Target: the RCK C-terminal domain of putative transport protein PBPRA2144 from Photobacterium profundum.

Target sequence: KEAEEFEVQNGHKKQNLHTLNVAIRNPNLNGLQLKDVPALAEGDIVCSRLKRGEKLHVPRPDTRIETNDLLHLVGAKHALEKARLVIGE

Starting nanobody (VHH), numbered sequentially along the chain: QVQLVESGGGLVQPGGSLRLSCAASGFLVIDADLYWVRQAPGKGPEWLSHMAAGTDETKYTDSVKGRFTISRDNAKNTLYLQMNSLKPDDTAVYYCVAEPDWRKNELYWGQGTQVTVSS

Structure prediction before any mutation:
């Protein structure tokens, strides 16, 4: 189990871009535009997809979010972890 | 097999321009989210630009807005980064990064191409 933790040295050990799927559970975010969400507005995270029900969208900065939207986020691990705490799951 | 191969890096004077290319195989660039990322000596990786799958929607980090342009040639299955008004602070290894299927949570990286901006 610990053996996989040491594959950092394959020539790209500084590759620090991760993905995260997060559902919007914080009701204070309902109706905001993506560009205005605090944890996302700081510029270190890209939201590449928004899923609402069964419909999948490529969001724009002015796309308004709703509670229970699923966001696909790409960014640094620490930025994604902070975003998850603000947004929901 | 997904592969990304960057080219076009080199030595350039401040104020100069370069165009980076990223030839993709194993997926269609139109279907993927595409990124340019750079890593300067002594710093962590910095994402610079994103082109969304299936659209022409682009995003840029503040430090390169107005100077760098991401584009895609679907016929050649190639991603580009046009870099203008280069500054010494732009010196870094530049990587293209692709996410061909967002559901898999997998990012694919090229090998990188060195850009050096100095007098």
């Amino acid at each position: 189990k610990e053996a996989e933790e040491f594959e950092v040295q394959n020539g790209h050990k500084k590759q620090n871009l991760h993905t995260l799927n997060v559902a919007i559970r914080n009701p204070n975010l309902n109706g905001l535009q993506l560009k205005d969400v605090p944890a996302l507005a700081e510029g270190d995270i890209v939201c590449s997809r928004l899923k609402r029900g069964e419909k999948l969208h490529v969001p724009r900065p002015d796309t308004r979010i709703e509670t229970n939207d699923l966001l696909h986020l790409v960014g640094a691990k620490h930025a994604l972890e902070k975003a998850r705490l603000v947004i929901g799951e | 097999q997904v592969q990304l191969v960057e080219s076009g890096g080199g030595l350039v004077q401040p104020g100069g321009s370069l165009r980076l290319s990223c030839a993709a195989s194993g997926f269609l660039v139109i279907d993927a989210d595409l990124y340019w990322v750079r890593q300067a000596p002594g710093k962590g990786p910095e994402w610079l630009s994103h082109m969304a799958a299936g659209t022409d929607e682009t995003k840029y980090t503040d430090s390169v807005k107005g100077r760098f342009t991401i584009s895609r040639d679907n016929a050649k299955n190639t991603l580009y980064l046009q870099m203008n008004s280069l500054k010494p602070d732009d010196t870094a290894v530049y990587y293209c990064v692709a996410e061909p299927d967002w559901r898999k949570n997998e990012l694919y990286w090229g090998q990188g191409t060195q850009v050096t901006v100095s007098s």

All structures and binding changes described here are computational predictions, and none is confirmed by measurement.

## Design 1: E99L+L107H

With E99L+L107H, predicted binding weakens relative to the starting nanobody, which is the first baseline. In the binder's CDR3, E99 hydrogen-bonds to and rests against target H72, while L107 lies on target L17 and T19. Leucine at 99 cannot make that hydrogen bond, and histidine at 107 brings a polar ring to a largely nonpolar contact. Either could be responsible, but the variant has no reliably modelled pose in which to check. Neither substitution is kept.

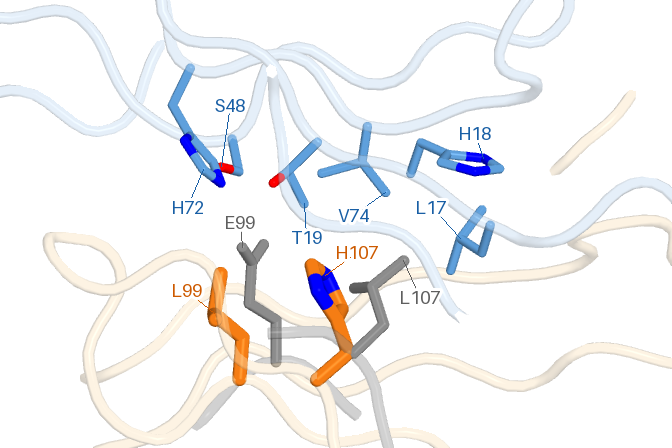
Binder L107H and E99L near target L17, T19 and H72, with old side chains in gray, new ones in orange and target residues in blue. Dashes in these pictures mark polar contacts in a single prediction; the text follows the consensus of the predictions, so the two can differ.

## Design 2: D33S+Y35G+A52R

Versus the baseline, D33S+Y35G+A52R is predicted to bind far worse. In CDR1 of the baseline, D33 forms a salt bridge with target R49 and Y35 covers target V46 and V74. In CDR2, A52 just grazes target V58. The variant cannot be placed with confidence, so the reasons are inferred: serine removes the charge, glycine removes the ring, and arginine adds bulk and positive charge near target R49 and R60. The baseline stands.

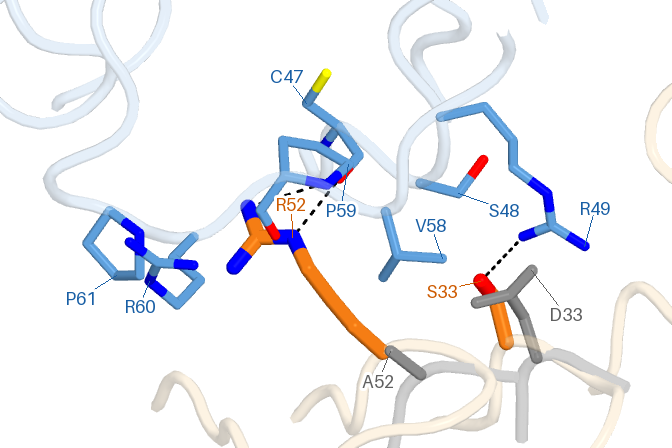
Binder A52R and D33S beside target R49, V58 and R60.

## Design 3: D33E+Y35H

The computed effect of D33E+Y35H is that binding goes down. Glutamate retains the charge that binder D33 offers target R49, whereas histidine is smaller and more polar than the tyrosine lying on target V46 and V74. That makes Y35H the likelier cause, although no dependable complex emerges to confirm it. The pair is dropped.

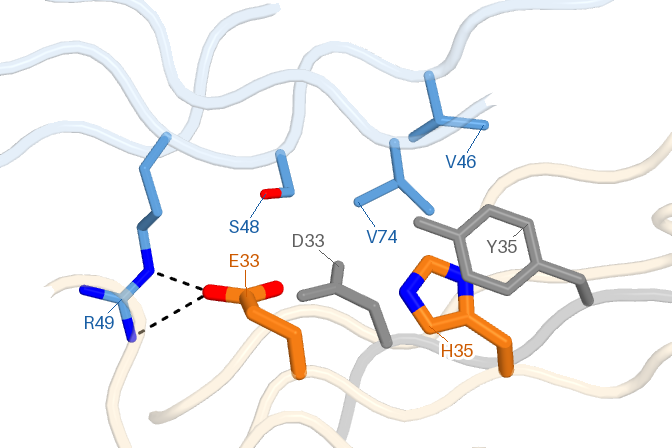
Binder D33E and Y35H with target V46, S48, R49 and V74.

## Design 4: K104S+N105G

The K104S+N105G variant is expected to keep about the affinity of the baseline. Neither lysine nor serine at CDR3 position 104 makes a lasting contact with the target. Binder N105 sits against target T19 and hydrogen-bonds to it, while glycine only brushes target T19 and H72. The asparagine side chain therefore seems dispensable despite its hydrogen bond. With no gain, the baseline is unchanged.

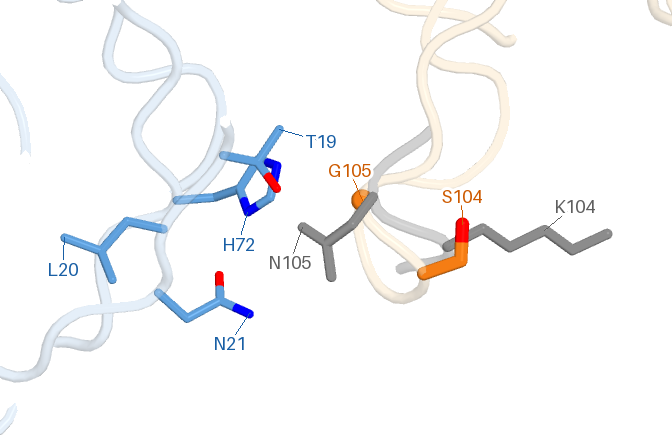
Binder N105G and K104S near target T19, N21 and H72.

## Design 5: A52S+E99S+L107I

Given A52S+E99S+L107I, the nanobody is predicted to bind much worse. Serine at 99 is probably too short to reproduce the glutamate's hydrogen bond to target H72. Isoleucine at 107 changes the shape presented to target L17 and T19, and serine at 52 puts a hydroxyl near target V58. The new pose is uncertain, and the three effects cannot be separated. None of the substitutions carries forward.

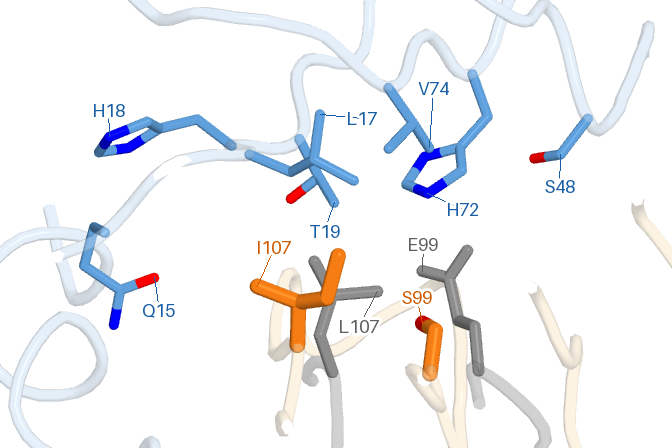
Binder L107I and E99S with target L17, T19, H72 and V74.

## Design 6: A53V+E57S

With A53V+E57S, modelled binding holds roughly steady. In CDR2, A53 only skims target R49 and V58, and the larger valine settles against R49. Serine at 57 gives up the glutamate's salt bridge and packing with target R60, and binder H50 also leaves target S48. The gain may offset the losses, or these contacts may all count for little. The starting nanobody remains the baseline.

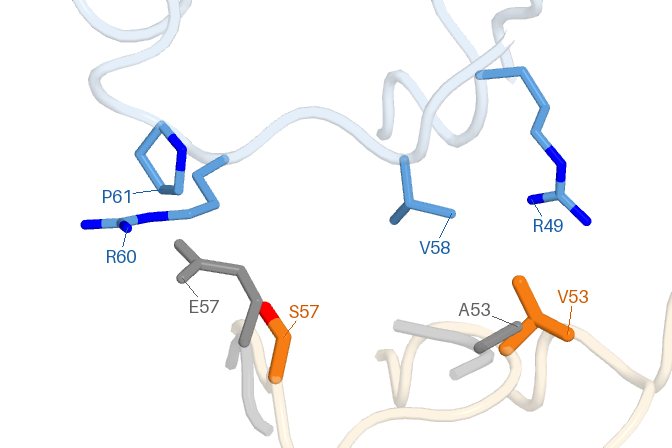
Binder A53V and E57S beside target R49, V58 and R60.

## Design 7: A53Q+E99D

Compared with the baseline, A53Q+E99D binds worse in the prediction. Aspartate preserves the charge of binder E99 but is one methylene shorter, so reaching target H72 may take length as well as charge. Glutamine at 53 also needs more room than alanine beside target R49 and V58. No trustworthy pose is available to distinguish these explanations, and both substitutions are discarded.

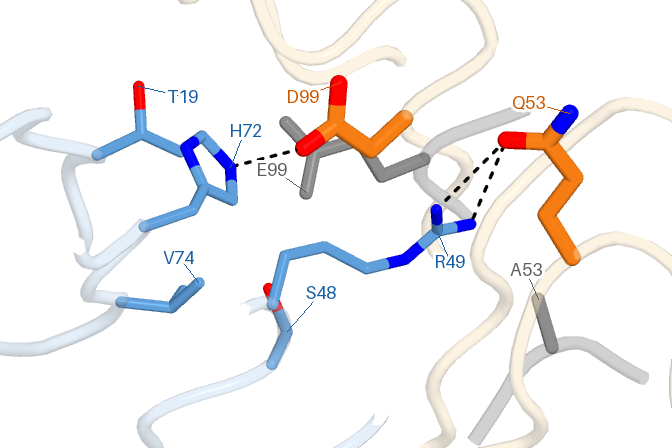
Binder E99D and A53Q with target S48, R49 and H72.

## Design 8: A53I+E99L

Under A53I+E99L, predicted binding goes down sharply. Leucine again removes the group through which binder E99 hydrogen-bonds to target H72, and again the modelling does not settle on a complex. The drop is larger than in design 1, which shares E99L, so the accompanying substitution appears to matter. Isoleucine might crowd target R49, though valine fits there in design 6. The baseline stays.

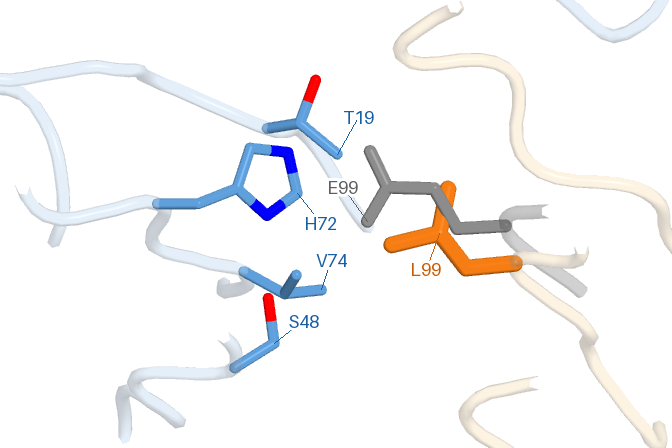
Binder E99L among target T19, S48, H72 and V74.

## Design 9: D33E+W102M

The D33E+W102M variant is predicted to gain affinity for the target. Binder E33 keeps the salt bridge to target R49 and now also packs against it, plausibly thanks to its extra methylene. In CDR3, W102 lies against target R49, L56 and H72, and the slimmer, flexible methionine retains R49 and H72.

The pose also shifts. Binder Y35 gains packing and a hydrogen bond with target S48, and binder E57 moves its packing from target R60 to V58. Binder P45 and H50 lose contact with target N16 and V46, respectively. A better fit around target S48 and R49 may explain the gain, but neither substitution can be credited alone. Both enter the new baseline.

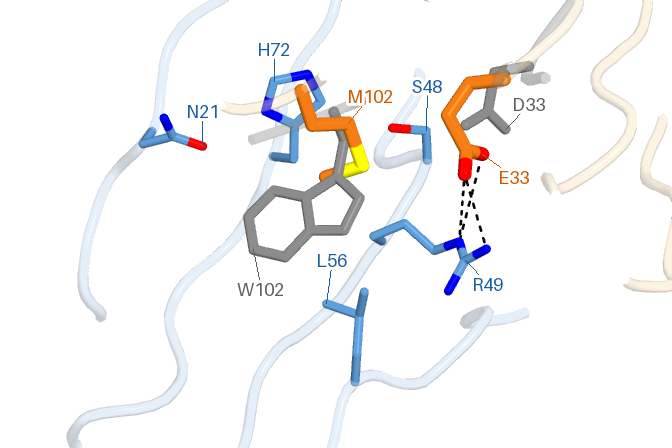
Binder W102M and D33E around target R49, L56 and H72.

## Design 10: I30G+E33D+N105G

If the new baseline is given I30G+E33D+N105G, it is expected to bind the target worse. Aspartate at 33 keeps the salt bridge but no longer packs against target R49, and binder Y35 loses its hold on target S48. Restored contacts from binder H50 to target V46 and from position 102 to target L56 apparently do not compensate. Glycine at 105 still hydrogen-bonds to target T19, using its backbone.

The lost contacts point to E33D. However, binder position 30 has no stable target contact before or after, and glycine there could hurt indirectly by loosening CDR1. Design 9 remains the baseline.

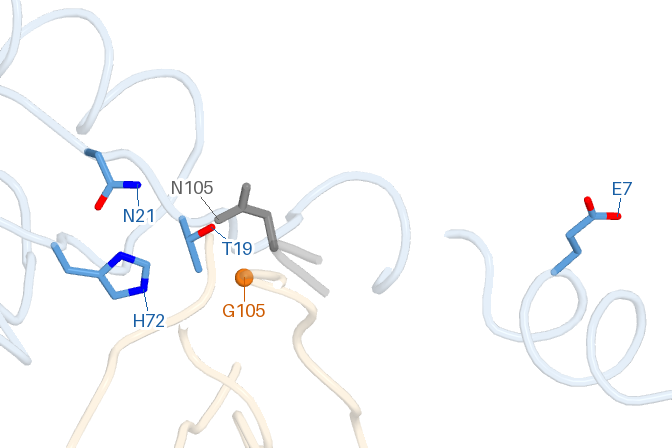
Binder N105G near target T19, N21 and H72.

## Design 11: Y35W+A53G

With Y35W+A53G, computed binding weakens. Binder Y35 contacts target V46, S48 and V74 and hydrogen-bonds to S48, but tryptophan keeps only V74. The backbone hydrogen bond from binder A53 to target R49 fades to a glancing contact with glycine. Framework W47 picks up target L17 and V74, which seems insufficient to cover these losses. Together with designs 2 and 3, this suggests that tyrosine's size and hydroxyl suit a patch of two valines and a serine. Neither substitution is retained.

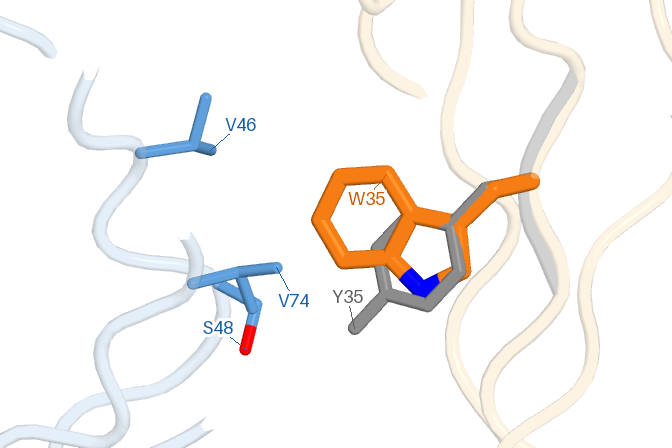
Binder Y35W with target V46, S48 and V74, the old binder laid onto the new pose.

## Design 12: V29L+I30Y+N105G

Versus the baseline, V29L+I30Y+N105G is predicted to bind better. CDR1 positions 29 and 30 make no persistent target contact in either form. Binder G105 maintains a hydrogen bond to target T19 through its backbone, and a new backbone hydrogen bond links binder T58 to target R60.

The contacts at the substituted positions do not explain the gain. N105G also appears in designs 4 and 10 without an improvement, so an indirect effect of the larger CDR1 residues on loop shape is possible. All three substitutions join the baseline.

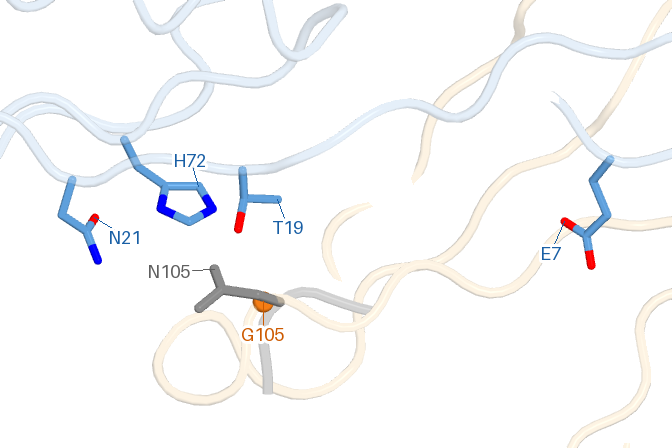
Binder N105G with target E7, T19, N21 and H72.

## Design 13: A53E+E99A+G105L

The predicted result of A53E+E99A+G105L is that binding falls steeply. In the baseline, all three positions make hydrogen bonds: E99 to target H72, and A53 and G105 through the backbone to target R49 and T19. Alanine cannot replace the glutamate's carboxylate, and larger side chains at 53 and 105 may hinder the close approach of the backbone. The variant's placement is too uncertain to verify this, and design 12 stays the baseline.

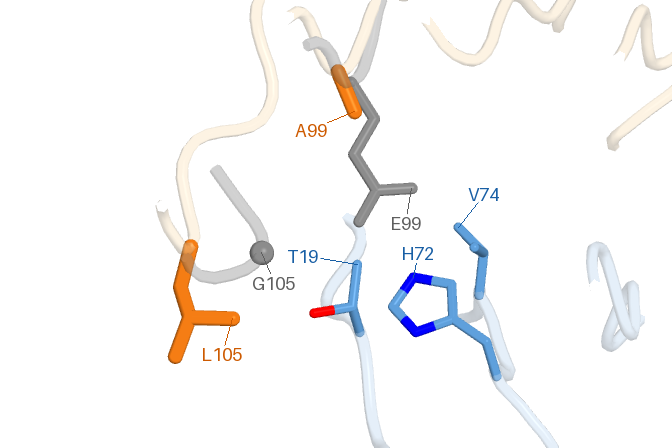
Binder G105L and E99A near target T19, H72 and V74, the variant laid onto the earlier design's pose.

## Design 14: H50P+E99D+G105N

The H50P+E99D+G105N variant is expected to lose a great deal of affinity. Binder H50 rests on target S48, and proline would remove that ring and could distort the binder's own strand. Aspartate again shortens the side chain facing target H72. Asparagine at 105 is present in earlier baselines, so it is the least likely cause. No convincing bound arrangement is found, and the set is dropped.

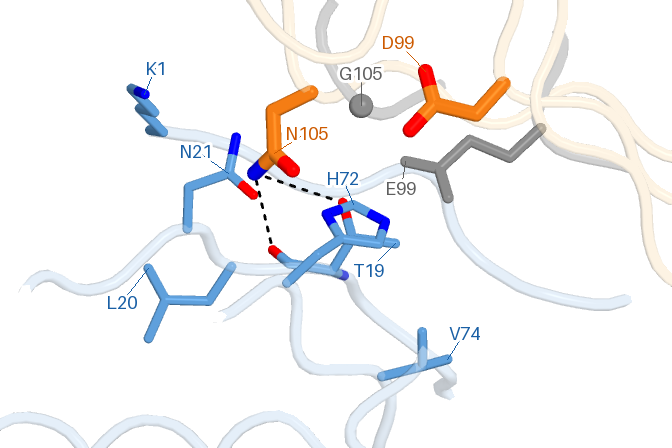
Binder G105N and E99D beside target T19, N21 and H72.

## Design 15: T58S+E99G

Given T58S+E99G, the binder is predicted to bind far more weakly. Binder T58 contacts target R60 through a backbone hydrogen bond, which serine could in principle preserve. Glycine at 99 removes the whole side chain that engages target H72. The new contacts cannot be modelled reliably, but the mildness of T58S makes this the strongest hint that E99 anchors the interface. The baseline is kept.

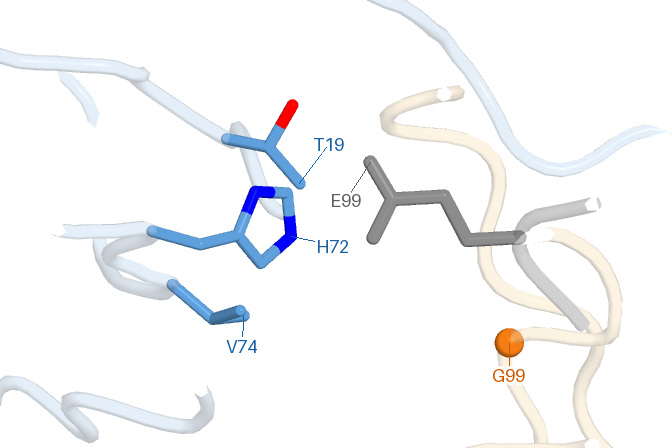
Binder E99G with target T19, H72 and V74.

## Design 16: P100L+R103E

With P100L+R103E, predicted binding improves. Neither proline nor leucine at CDR3 position 100 has a stable target contact. Binder R103 has none either, and glutamate there only grazes target N21. The clearer changes lie elsewhere: binder M102 gains a backbone hydrogen bond to target N21, binder P45 meets target N16, and binder K59 meets target V46, while binder L107 leaves target H18.

Removing proline may let CDR3 settle differently, and the charge reversal may suit a face bearing target R49 and R60, but neither effect is isolated. Both substitutions are kept.

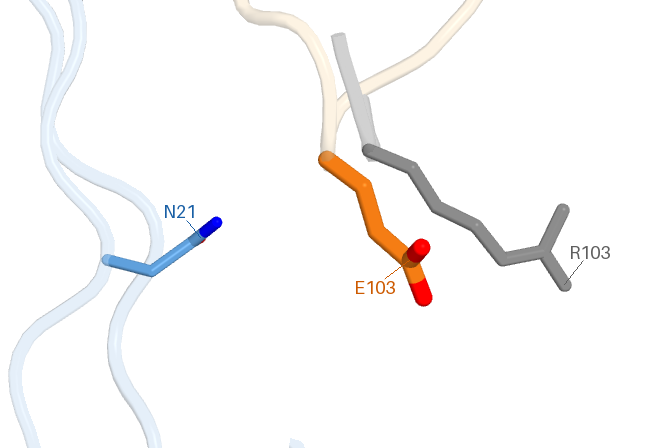
Binder R103E beside target N21.

## The best design and what the target favors

Design 16 is the best overall, carrying V29L+I30Y+D33E+P100L+W102M+R103E+N105G. It is predicted to bind far better than the starting nanobody, and its interface is modelled with moderate confidence.

Final sequence: QVQLVESGGGLVQPGGSLRLSCAASGFLLYDAELYWVRQAPGKGPEWLSHMAAGTDETKYTDSVKGRFTISRDNAKNTLYLQMNSLKPDDTAVYYCVAELDMEKGELYWGQGTQVTVSS

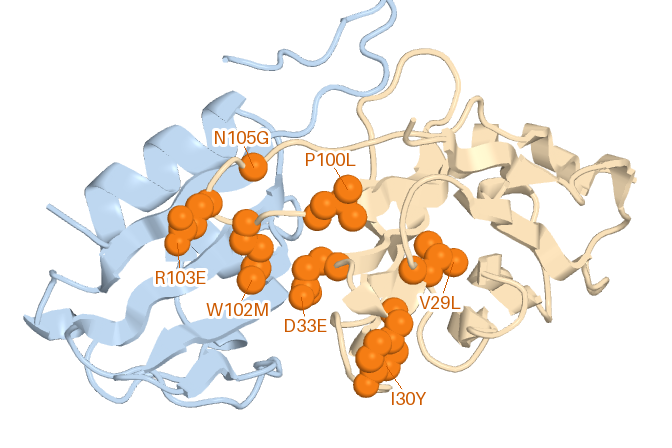
The whole final complex, with the target in pale blue, the binder in pale orange and side chains that differ from the start as orange spheres.

The predictions favor three binder residues facing the target's strands: glutamate at 99 to hydrogen-bond to target H72, glutamate at 33 to pair with and lie along target R49, and tyrosine at 35 to hydrogen-bond to target S48 while covering V74. Alongside E33, a flexible methionine at 102 fits against target R49, L56 and H72. Glycine suffices at 105, where the backbone can bond to target T19.

Around this center, the final model places nonpolar binder residues V37, P45, L107 and W109 against target L17, and binder W47 and K59 against target V46. Of these, only L107 is varied, and never alone. Binder positions 29, 30, 100 and 103 make little direct contact, yet substitutions there accompany predicted gains, so loop residues beside the interface deserve attention.

The predictions disfavor replacing binder E99, even with aspartate, and exchanging Y35 for glycine, histidine or tryptophan. Every design with one of these changes fares worse, although each also carries other substitutions, so this advice rests on a consistent pattern rather than on isolated tests.